# Side-chain changes in a minibinder against a YhcH/YjgK/YiaL family protein

A phenylalanine in a short helix near the C-terminus marks one edge of the binding site on the target, a YhcH/YjgK/YiaL family protein from Enterobacterales. The rest of the site consists largely of β-strands rich in nonpolar residues. All structures and binding effects described here came from calculation rather than experiment.

Target sequence: LHTQPPDALRPEVHRQNVDVQFLVSGTELIGVAADSGDNVVHQELLAQRDILFYQDVADESWLTMQPGNFAVFFPQDVHRTACINQRPSEIRKVVVKIPLASFSA

Starting 70-residue minibinder: GVKVYNASEDPNGLIKLEAPPPLNKDGNITLVVYLSKDFKDQLVEIKFYDPKGKFLRSIRLGDEVRVEVL

A model of the two together, with the target as the first chain:
Amino acid sequence: LHTQPPDALRPEVHRQNVDVQFLVSGTELIGVAADSGDNVVHQELLAQRDILFYQDVADESWLTMQPGNFAVFFPQDVHRTACINQRPSEIRKVVVKIPLASFSA
Amino acid sequence: GVKVYNASEDPNGLIKLEAPPPLNKDGNITLVVYLSKDFKDQLVEIKFYDPKGKFLRSIRLGDEVRVEVL
Repeated sequence: LHTQPPDALRPEVHRQNVDVQFLVSGTELIGVAADSGDNVVHQELLAQRDILFYQDVADESWLTMQPGNFAVFFPQDVHRTACINQRPSEIRKVVVKIPLASFSA
Repeated sequence: GVKVYNASEDPNGLIKLEAPPPLNKDGNITLVVYLSKDFKDQLVEIKFYDPKGKFLRSIRLGDEVRVEVL
């Protein structure tokens, strides 16, 4: 998986799962924003893959990810992953998708 | 919001991802994810704890949990 400029990547959300993203190698920036509910949809794959892509989001803050780092994204956490940190990089990561219902049972 | 955390290693050599409960939710559950160290970094177990540190439950791959290695 190679990092790309942020404008080549779409921010995304999941409605039914929590993402735990663990970076094994390389480095990436991840843009994050609270889901306002009024973002313009780029592509909806909720039924197929539990993913909704937005065209863009306002007020992104940026996570700098290094090997051994992880982050947790709940359904309200819009995230734009695999963004270039300084130079294009090959990254390897593990994404664990945990049903949201598991947190309340 | 969202924060960056550091993985640790447990005494058995697993990668341990421990995240505190989300600050803006009523869910006061601590999440602990255990991954294998091999090149596949496969899920071994996910444990859930209440705010007082009491074990609640665990789940494994095949309980609707999915793992993608990218």

In the starting model, binder Ile29, Leu31 and Phe48 surrounded that phenylalanine, target Phe103, while binder Ile15 and Leu17 rested on target Phe22. The binder's N-terminal segment formed backbone hydrogen bonds with target Gly68 and Phe70, and its last strand paired with target Lys93, Val95 and Lys97. Each round was compared with the working design, the best up to that point. Changes always refer to binder positions.

## Round 1: G27I/G62K

With G27I/G62K, predicted affinity increased. Neither loop glycine had made a steady contact. Ile27 now grazed target Phe103, while Lys62 stayed clear of the target. Elsewhere, binder Phe39 gained packing on target Val24 and Val94, and binder Leu35 left target Phe22. Extra nonpolar cover may have helped, although the two changes were not separated. This variant became the working design.

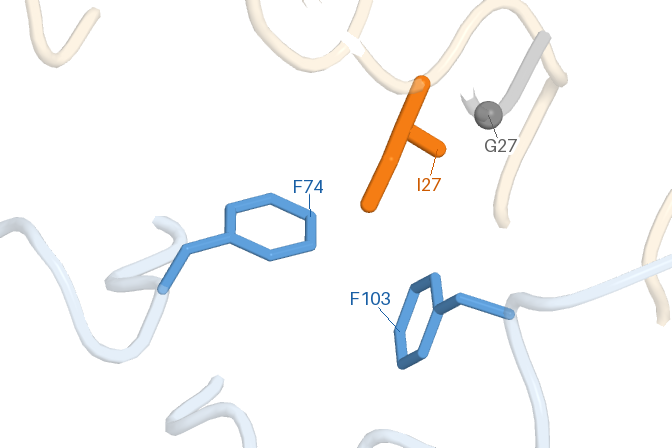
G27I near target Phe74 and Phe103, with the old side chain in gray, the new one in orange and target residues in blue. In every panel, a dashed line is a polar contact in that particular model; a bond that most other predictions lack is treated as absent in the text.

## Round 2: Y5D/L31M

Y5D/L31M came out behind in the prediction and was dropped. Asp5 retained the backbone hydrogen bond and packing with target Phe70. In the binder's third strand, Leu31 had bridged target Val72, Ile98 and Phe103, whereas Met31 lost Val72. A branched leucine may fill this space better than a flexible methionine, though the new negative charge at position 5 could also have contributed.

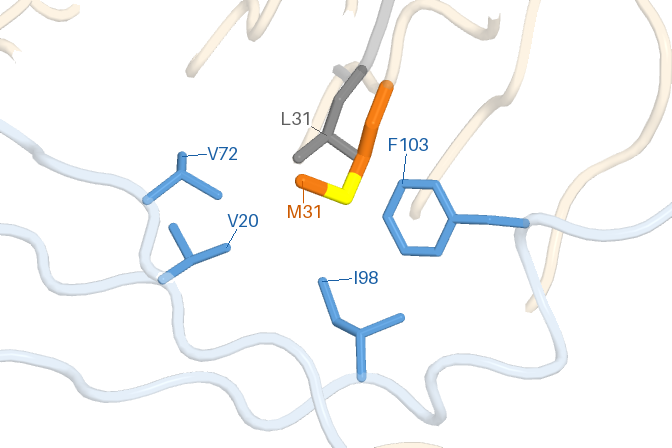
L31M with target Val20, Val72, Ile98 and Phe103.

## Round 3: L23N/I27M

The predicted effect of L23N/I27M was strongly negative, and the working design was retained. Binder Leu23 had packed on target Phe74, but Asn23 held no steady contact. Met27, in the same loop, reached further than isoleucine, to target Phe74, Leu100 and Phe103. That wider reach did not rescue the pair, suggesting that a polar amide was a poor substitute for leucine beside an aromatic ring.

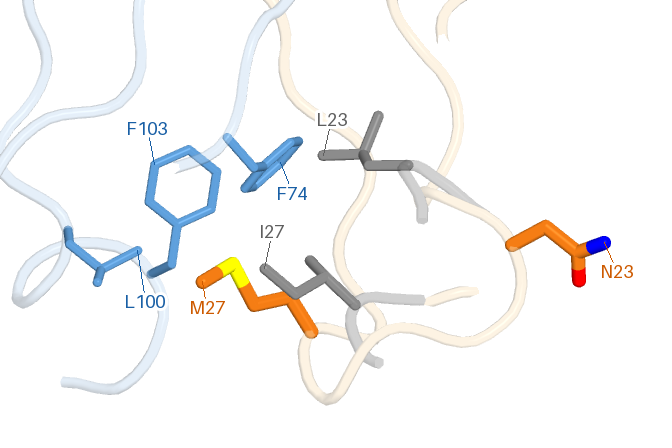
I27M and L23N with target Phe74, Leu100 and Phe103.

## Round 4: N24I/R57W

Predicted affinity decreased with N24I/R57W, which was set aside. Ile24 turned a glancing loop contact with target Phe74 and Gln76 into packing. In the fifth strand, Arg57 had only brushed target Ser104 and Ala105; Trp57 packed on both and on Phe103, and hydrogen-bonded to the target's Ser102 backbone. These richer contacts did not explain the outcome.

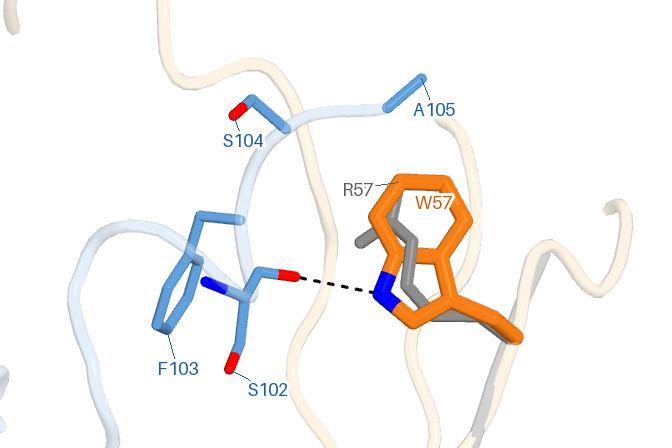
R57W with target Ser102, Phe103, Ser104 and Ala105.

## Round 5: A19L/E68D

A19L/E68D came out behind the working design in the prediction and was not kept. Binder Ala19, in the second strand, had packed on target Phe70, whereas the larger Leu19 met target Val20 and Val72 instead. Asp68 preserved the backbone hydrogen bond to target Val95. Leucine may have been too bulky for the alanine's position, but aspartate's low preference for β-strands was another possible cost.

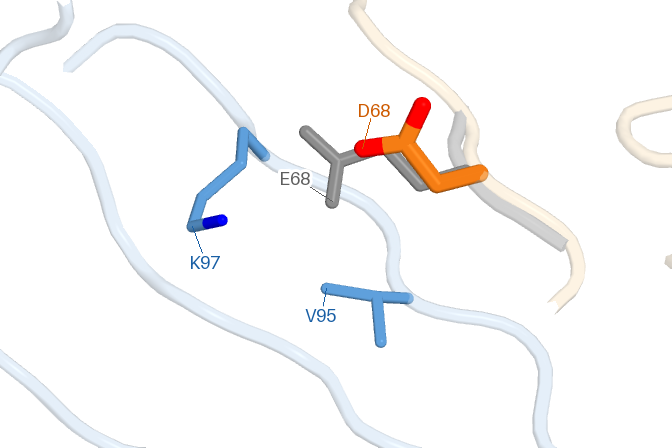
E68D with target Val95 and Lys97.

## Round 6: K3R/R66L

K3R/R66L left predicted affinity about the same and was not adopted. Arg3, like the lysine before it, skimmed target Phe70 and Ala71. Leu66 kept the backbone hydrogen bond and packing with target Lys97 while removing a positive charge beside it, and binder Lys25 gained a salt bridge to target Asp77. These seemingly favorable electrostatics brought no net benefit.

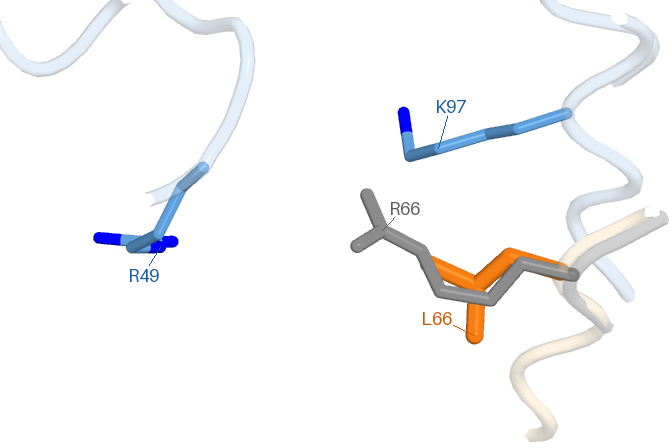
R66L with target Arg49 and Lys97.

## Round 7: R57Q/I59P

The predicted effect of R57Q/I59P was neutral, so the working design stood. Gln57 only grazed target Ala105, and Pro59 gave up the isoleucine's packing on target Ser102, while binder Phe48 picked up target Ser104. Proline usually disrupts a strand, so its tolerance suggested that this part of the fifth strand contributed little to the interface.

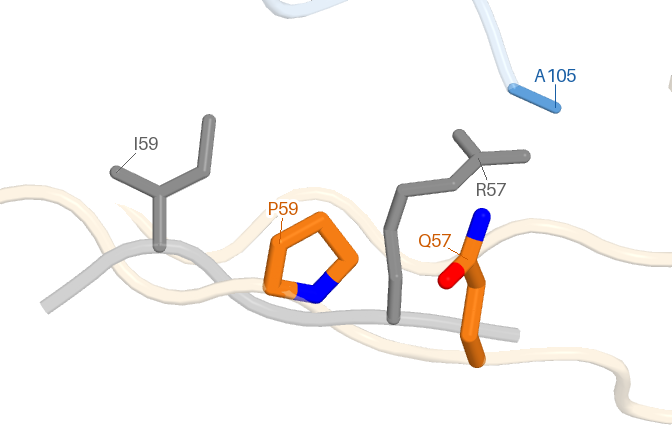
R57Q and I59P near target Ala105, with the previous binder superimposed on the new pose.

## Round 8: I46Y/R57S

For I46Y/R57S, predicted affinity decreased, and both changes were discarded. In the fourth strand, Ile46 had lightly touched target Ile98, whereas Tyr46 packed on it and on Phe103. Ser57 lost the arginine's faint contacts with the target's C-terminus. Binder Leu31 also lost target Phe103, so the tyrosine ring may have displaced an existing contact in making its own.

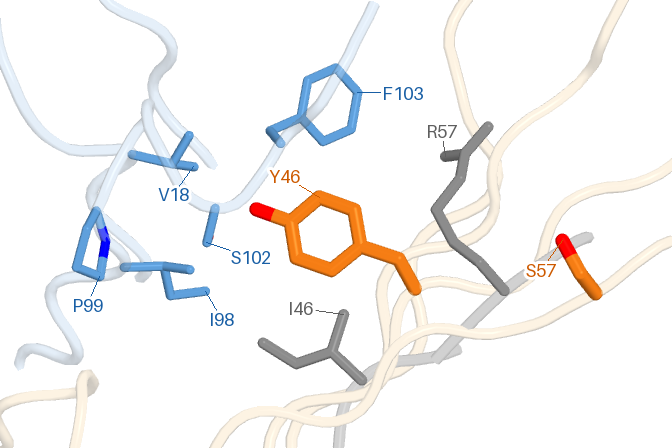
I46Y and R57S with target Val18, Ile98, Pro99, Ser102 and Phe103, the previous binder superimposed on the new pose.

## Round 9: K3Q/L70I

K3Q/L70I came out level in the prediction and was not carried forward. Gln3 remained at the fringe of target Phe70 and Ala71. At the binder's C-terminus, Ile70 packed on target Leu1 where leucine had packed on Lys93, but the backbone hydrogen bond to Lys93 persisted. The strand pairing probably mattered more than the shape of this side chain.

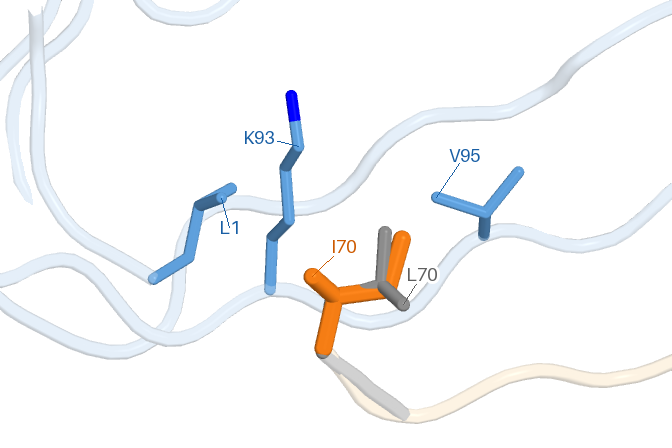
L70I with target Leu1, Lys93 and Val95.

## Round 10: L17Y/V33I

Predicted affinity decreased sharply with L17Y/V33I, and the pair was rejected. Binder Leu17, in the second strand, had contacted both target Phe22 and Phe70. Tyr17 lost Phe22 and lay against Phe70 and Val72. Ile33 kept the valine's partners, target Val20 and Val96, but binder Leu31 lost target Phe103. Enlarging both side chains may have overfilled the nonpolar center of the interface.

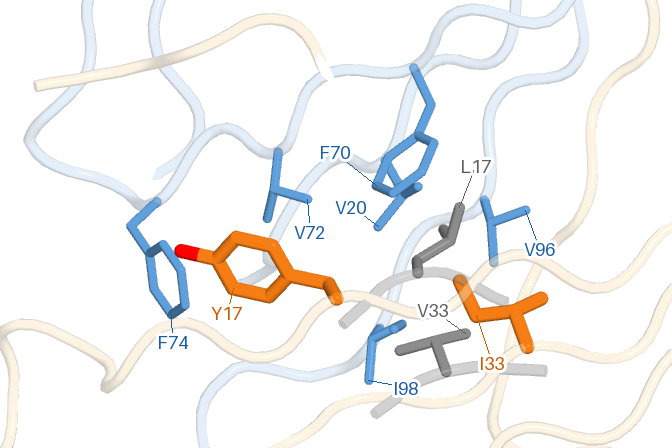
L17Y and V33I with target Val20, Phe70, Val72, Phe74, Val96 and Ile98, the previous binder superimposed on the new pose.

## Round 11: Y5R/F39Y

Y5R/F39Y had essentially no predicted effect, and the working design stayed in place. Arg5 maintained the backbone hydrogen bond and packing with target Phe70, so an aromatic ring appeared unnecessary there. In a binder loop, Tyr39 kept the phenylalanine's contacts with target Val24 and Val94 but lost Arg92.

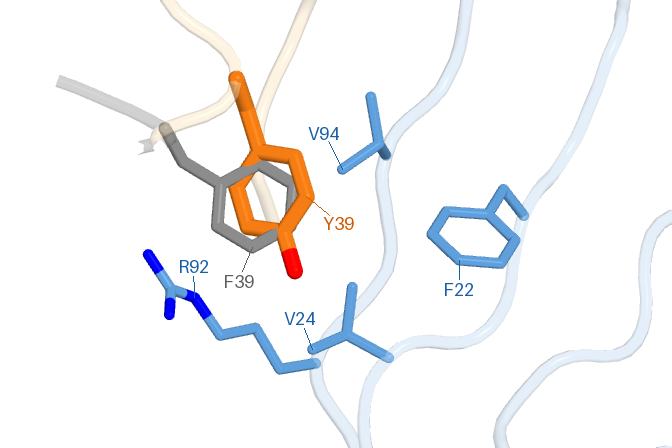
F39Y with target Phe22, Val24, Arg92 and Val94.

## Round 12: L17I/A19G

The predicted effect of L17I/A19G was negative, and neither change was kept. Ile17 retained target Phe22 and Phe70 and added Val20. Gly19, lacking the alanine's methyl group, was left with a marginal contact to target Phe70, and glycine also tends to destabilize strands. Together with round 5, this suggested that alanine was the appropriate size, although position 19 was never varied alone.

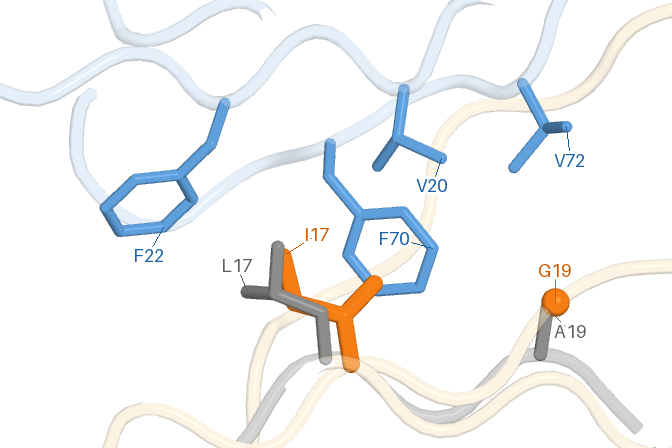
L17I and A19G with target Val20, Phe22, Phe70 and Val72.

## Round 13: Y5K/E68M

With Y5K/E68M, predicted affinity held roughly steady, and the variant was not taken up. Lys5 preserved the tyrosine's interactions with target Phe70. Met68 kept the backbone hydrogen bond to target Val95 and added packing on Val95 and Lys97. Both positions bonded through the main chain, which may explain why they accepted such different side chains.

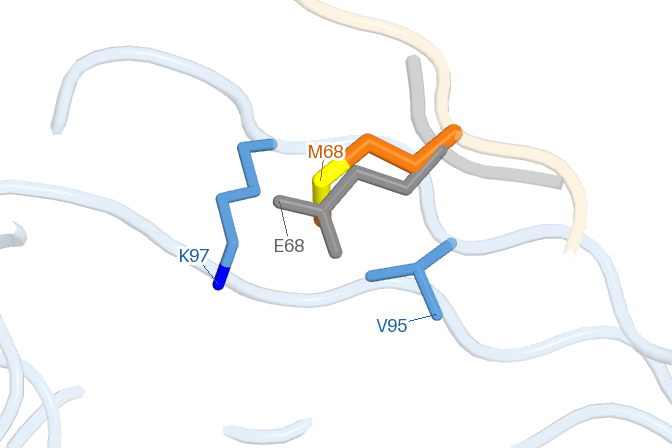
E68M with target Val95 and Lys97.

## Round 14: A7Y/F39Q

A7Y/F39Q came out even with the working design in the prediction and was left aside. Tyr7 kept the alanine's packing on target Phe22 and its backbone hydrogen bond to Gly68, and also packed on that glycine. Gln39 lost the phenylalanine's contacts with target Val24, Arg92 and Val94. Either those contacts were dispensable or gains elsewhere, including a salt bridge from binder Lys25 to target Asp77, offset them.

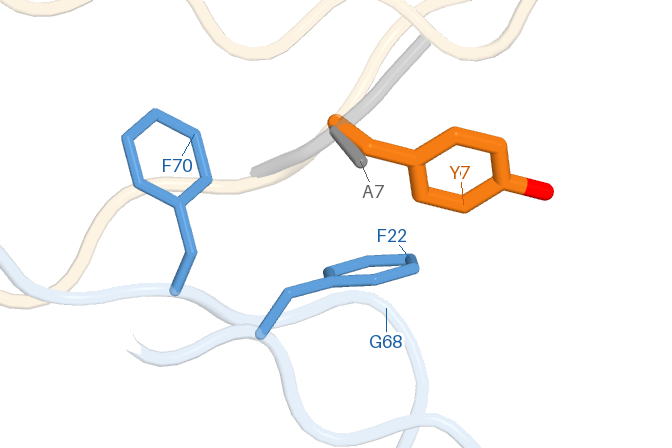
A7Y with target Phe22, Gly68 and Phe70.

## Round 15: E18F/V65Y

E18F/V65Y decreased predicted affinity and went no further. Phe18 stayed as marginal to target Phe70 as the glutamate had been. In the loop before the last strand, Val65 had brushed target Val96, Lys97 and Pro99, whereas Tyr65 packed on Val96 and Ile98. Neighboring binder Arg66 lost its packing on target Lys97, hinting that the bulkier residue shifted the paired strand.

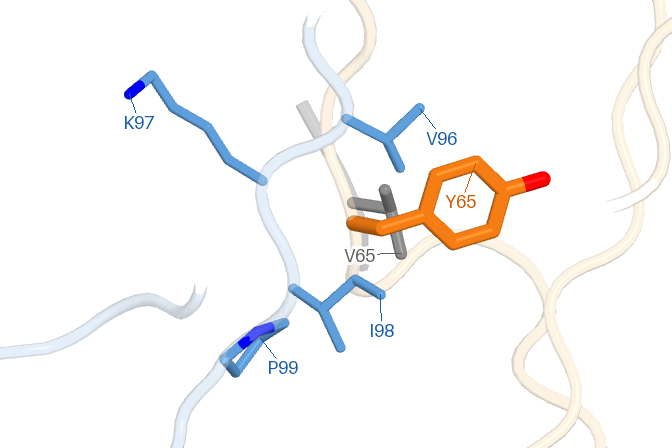
V65Y with target Val96, Lys97, Ile98 and Pro99.

## Round 16: V4I/K47F

V4I/K47F came out ahead in the prediction and became the working design. In the N-terminal segment, Ile4 kept the valine's packing on target Leu63, Met65 and Asn69 and extended to Thr64. Position 47, in the fourth strand, had no steady target contact with either residue, while binder Asn24 settled against target Phe74. Fuller packing at position 4 was a plausible cause, though an indirect contribution from Phe47 could not be excluded.

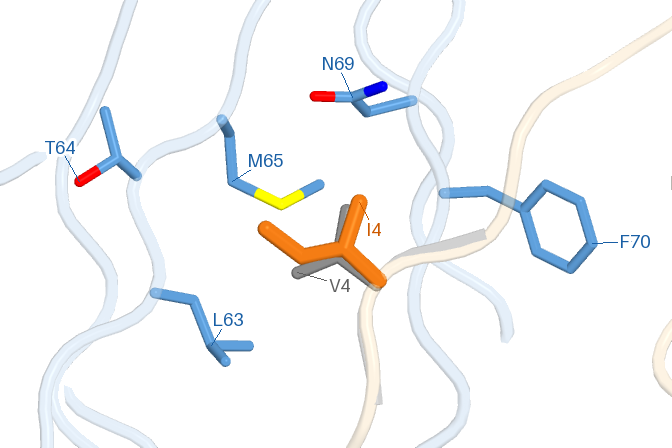
V4I with target Leu63, Thr64, Met65, Asn69 and Phe70.

## Round 17: I4E/A7P

With I4E/A7P, the predicted effect was strongly negative, and the variant was discarded. Glu4 retained only target Asn69, losing Leu63, Thr64 and Met65. Pro7 still packed on target Phe22 but, having no amide hydrogen, lost the backbone bond to Gly68 that both alanine and tyrosine had made. Binder Leu23 and Asn24 also left target Phe74. A charge on a nonpolar patch and the broken backbone pairing could each have contributed.

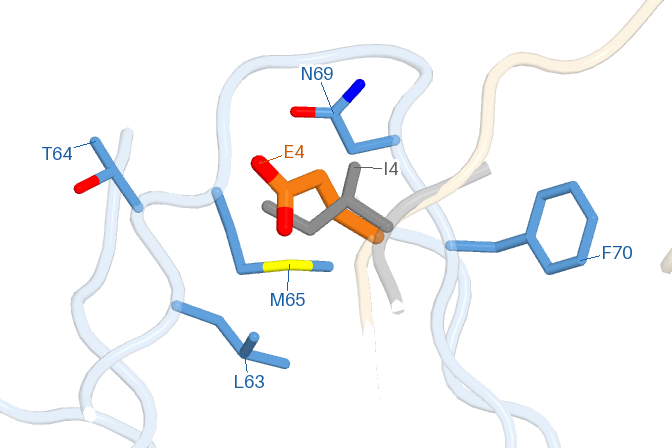
I4E with target Leu63, Thr64, Met65, Asn69 and Phe70.

## Final design and preferences of the site

The best design, from round 16, carried V4I/G27I/K47F/G62K. It came out far ahead of the starting design in the prediction, and its interface was modelled with confidence.

Final sequence: GVKIYNASEDPNGLIKLEAPPPLNKDINITLVVYLSKDFKDQLVEIFFYDPKGKFLRSIRLKDEVRVEVL

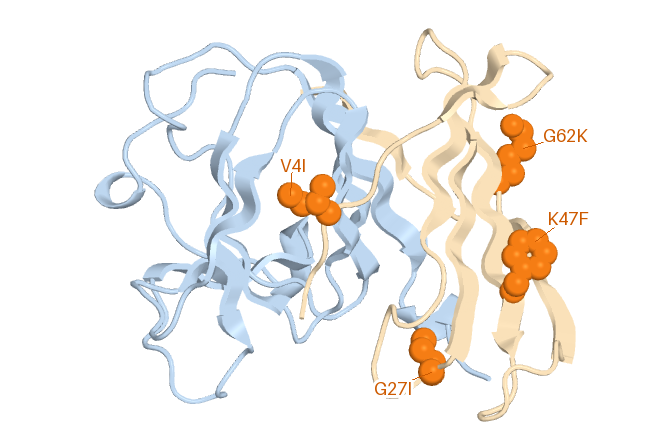
The final complex, with the target in pale blue, the binder in pale orange and side chains that differ from the start as orange spheres.

The predictions favored a binder that held the target through backbone hydrogen bonds, from binder positions 5 and 7 to target Phe70 and Gly68, and from positions 66, 68 and 70 to target Lys97, Val95 and Lys93. Each of these positions accepted a different side chain, although variants with aspartate at 5 or 68, or proline at 7, fell behind.

For packing, the predictions favored closely sized aliphatic side chains: binder Ile4 on target Leu63 and Met65, Leu17 on Phe22 and Phe70, Ala19 on Phe70, Leu23 on Phe74, and Leu31 across Val72, Ile98 and Phe103, with binder Ile27, Ile29 and Phe48 also covering Phe103. Because changes came in pairs, these individual preferences remained inferences. Features to avoid, on this evidence, were polar or charged residues at binder positions 4 and 23, glycine or leucine at 19, and large aromatics at 17, 46, 57 and 65, where new contacts came with lower predicted affinity.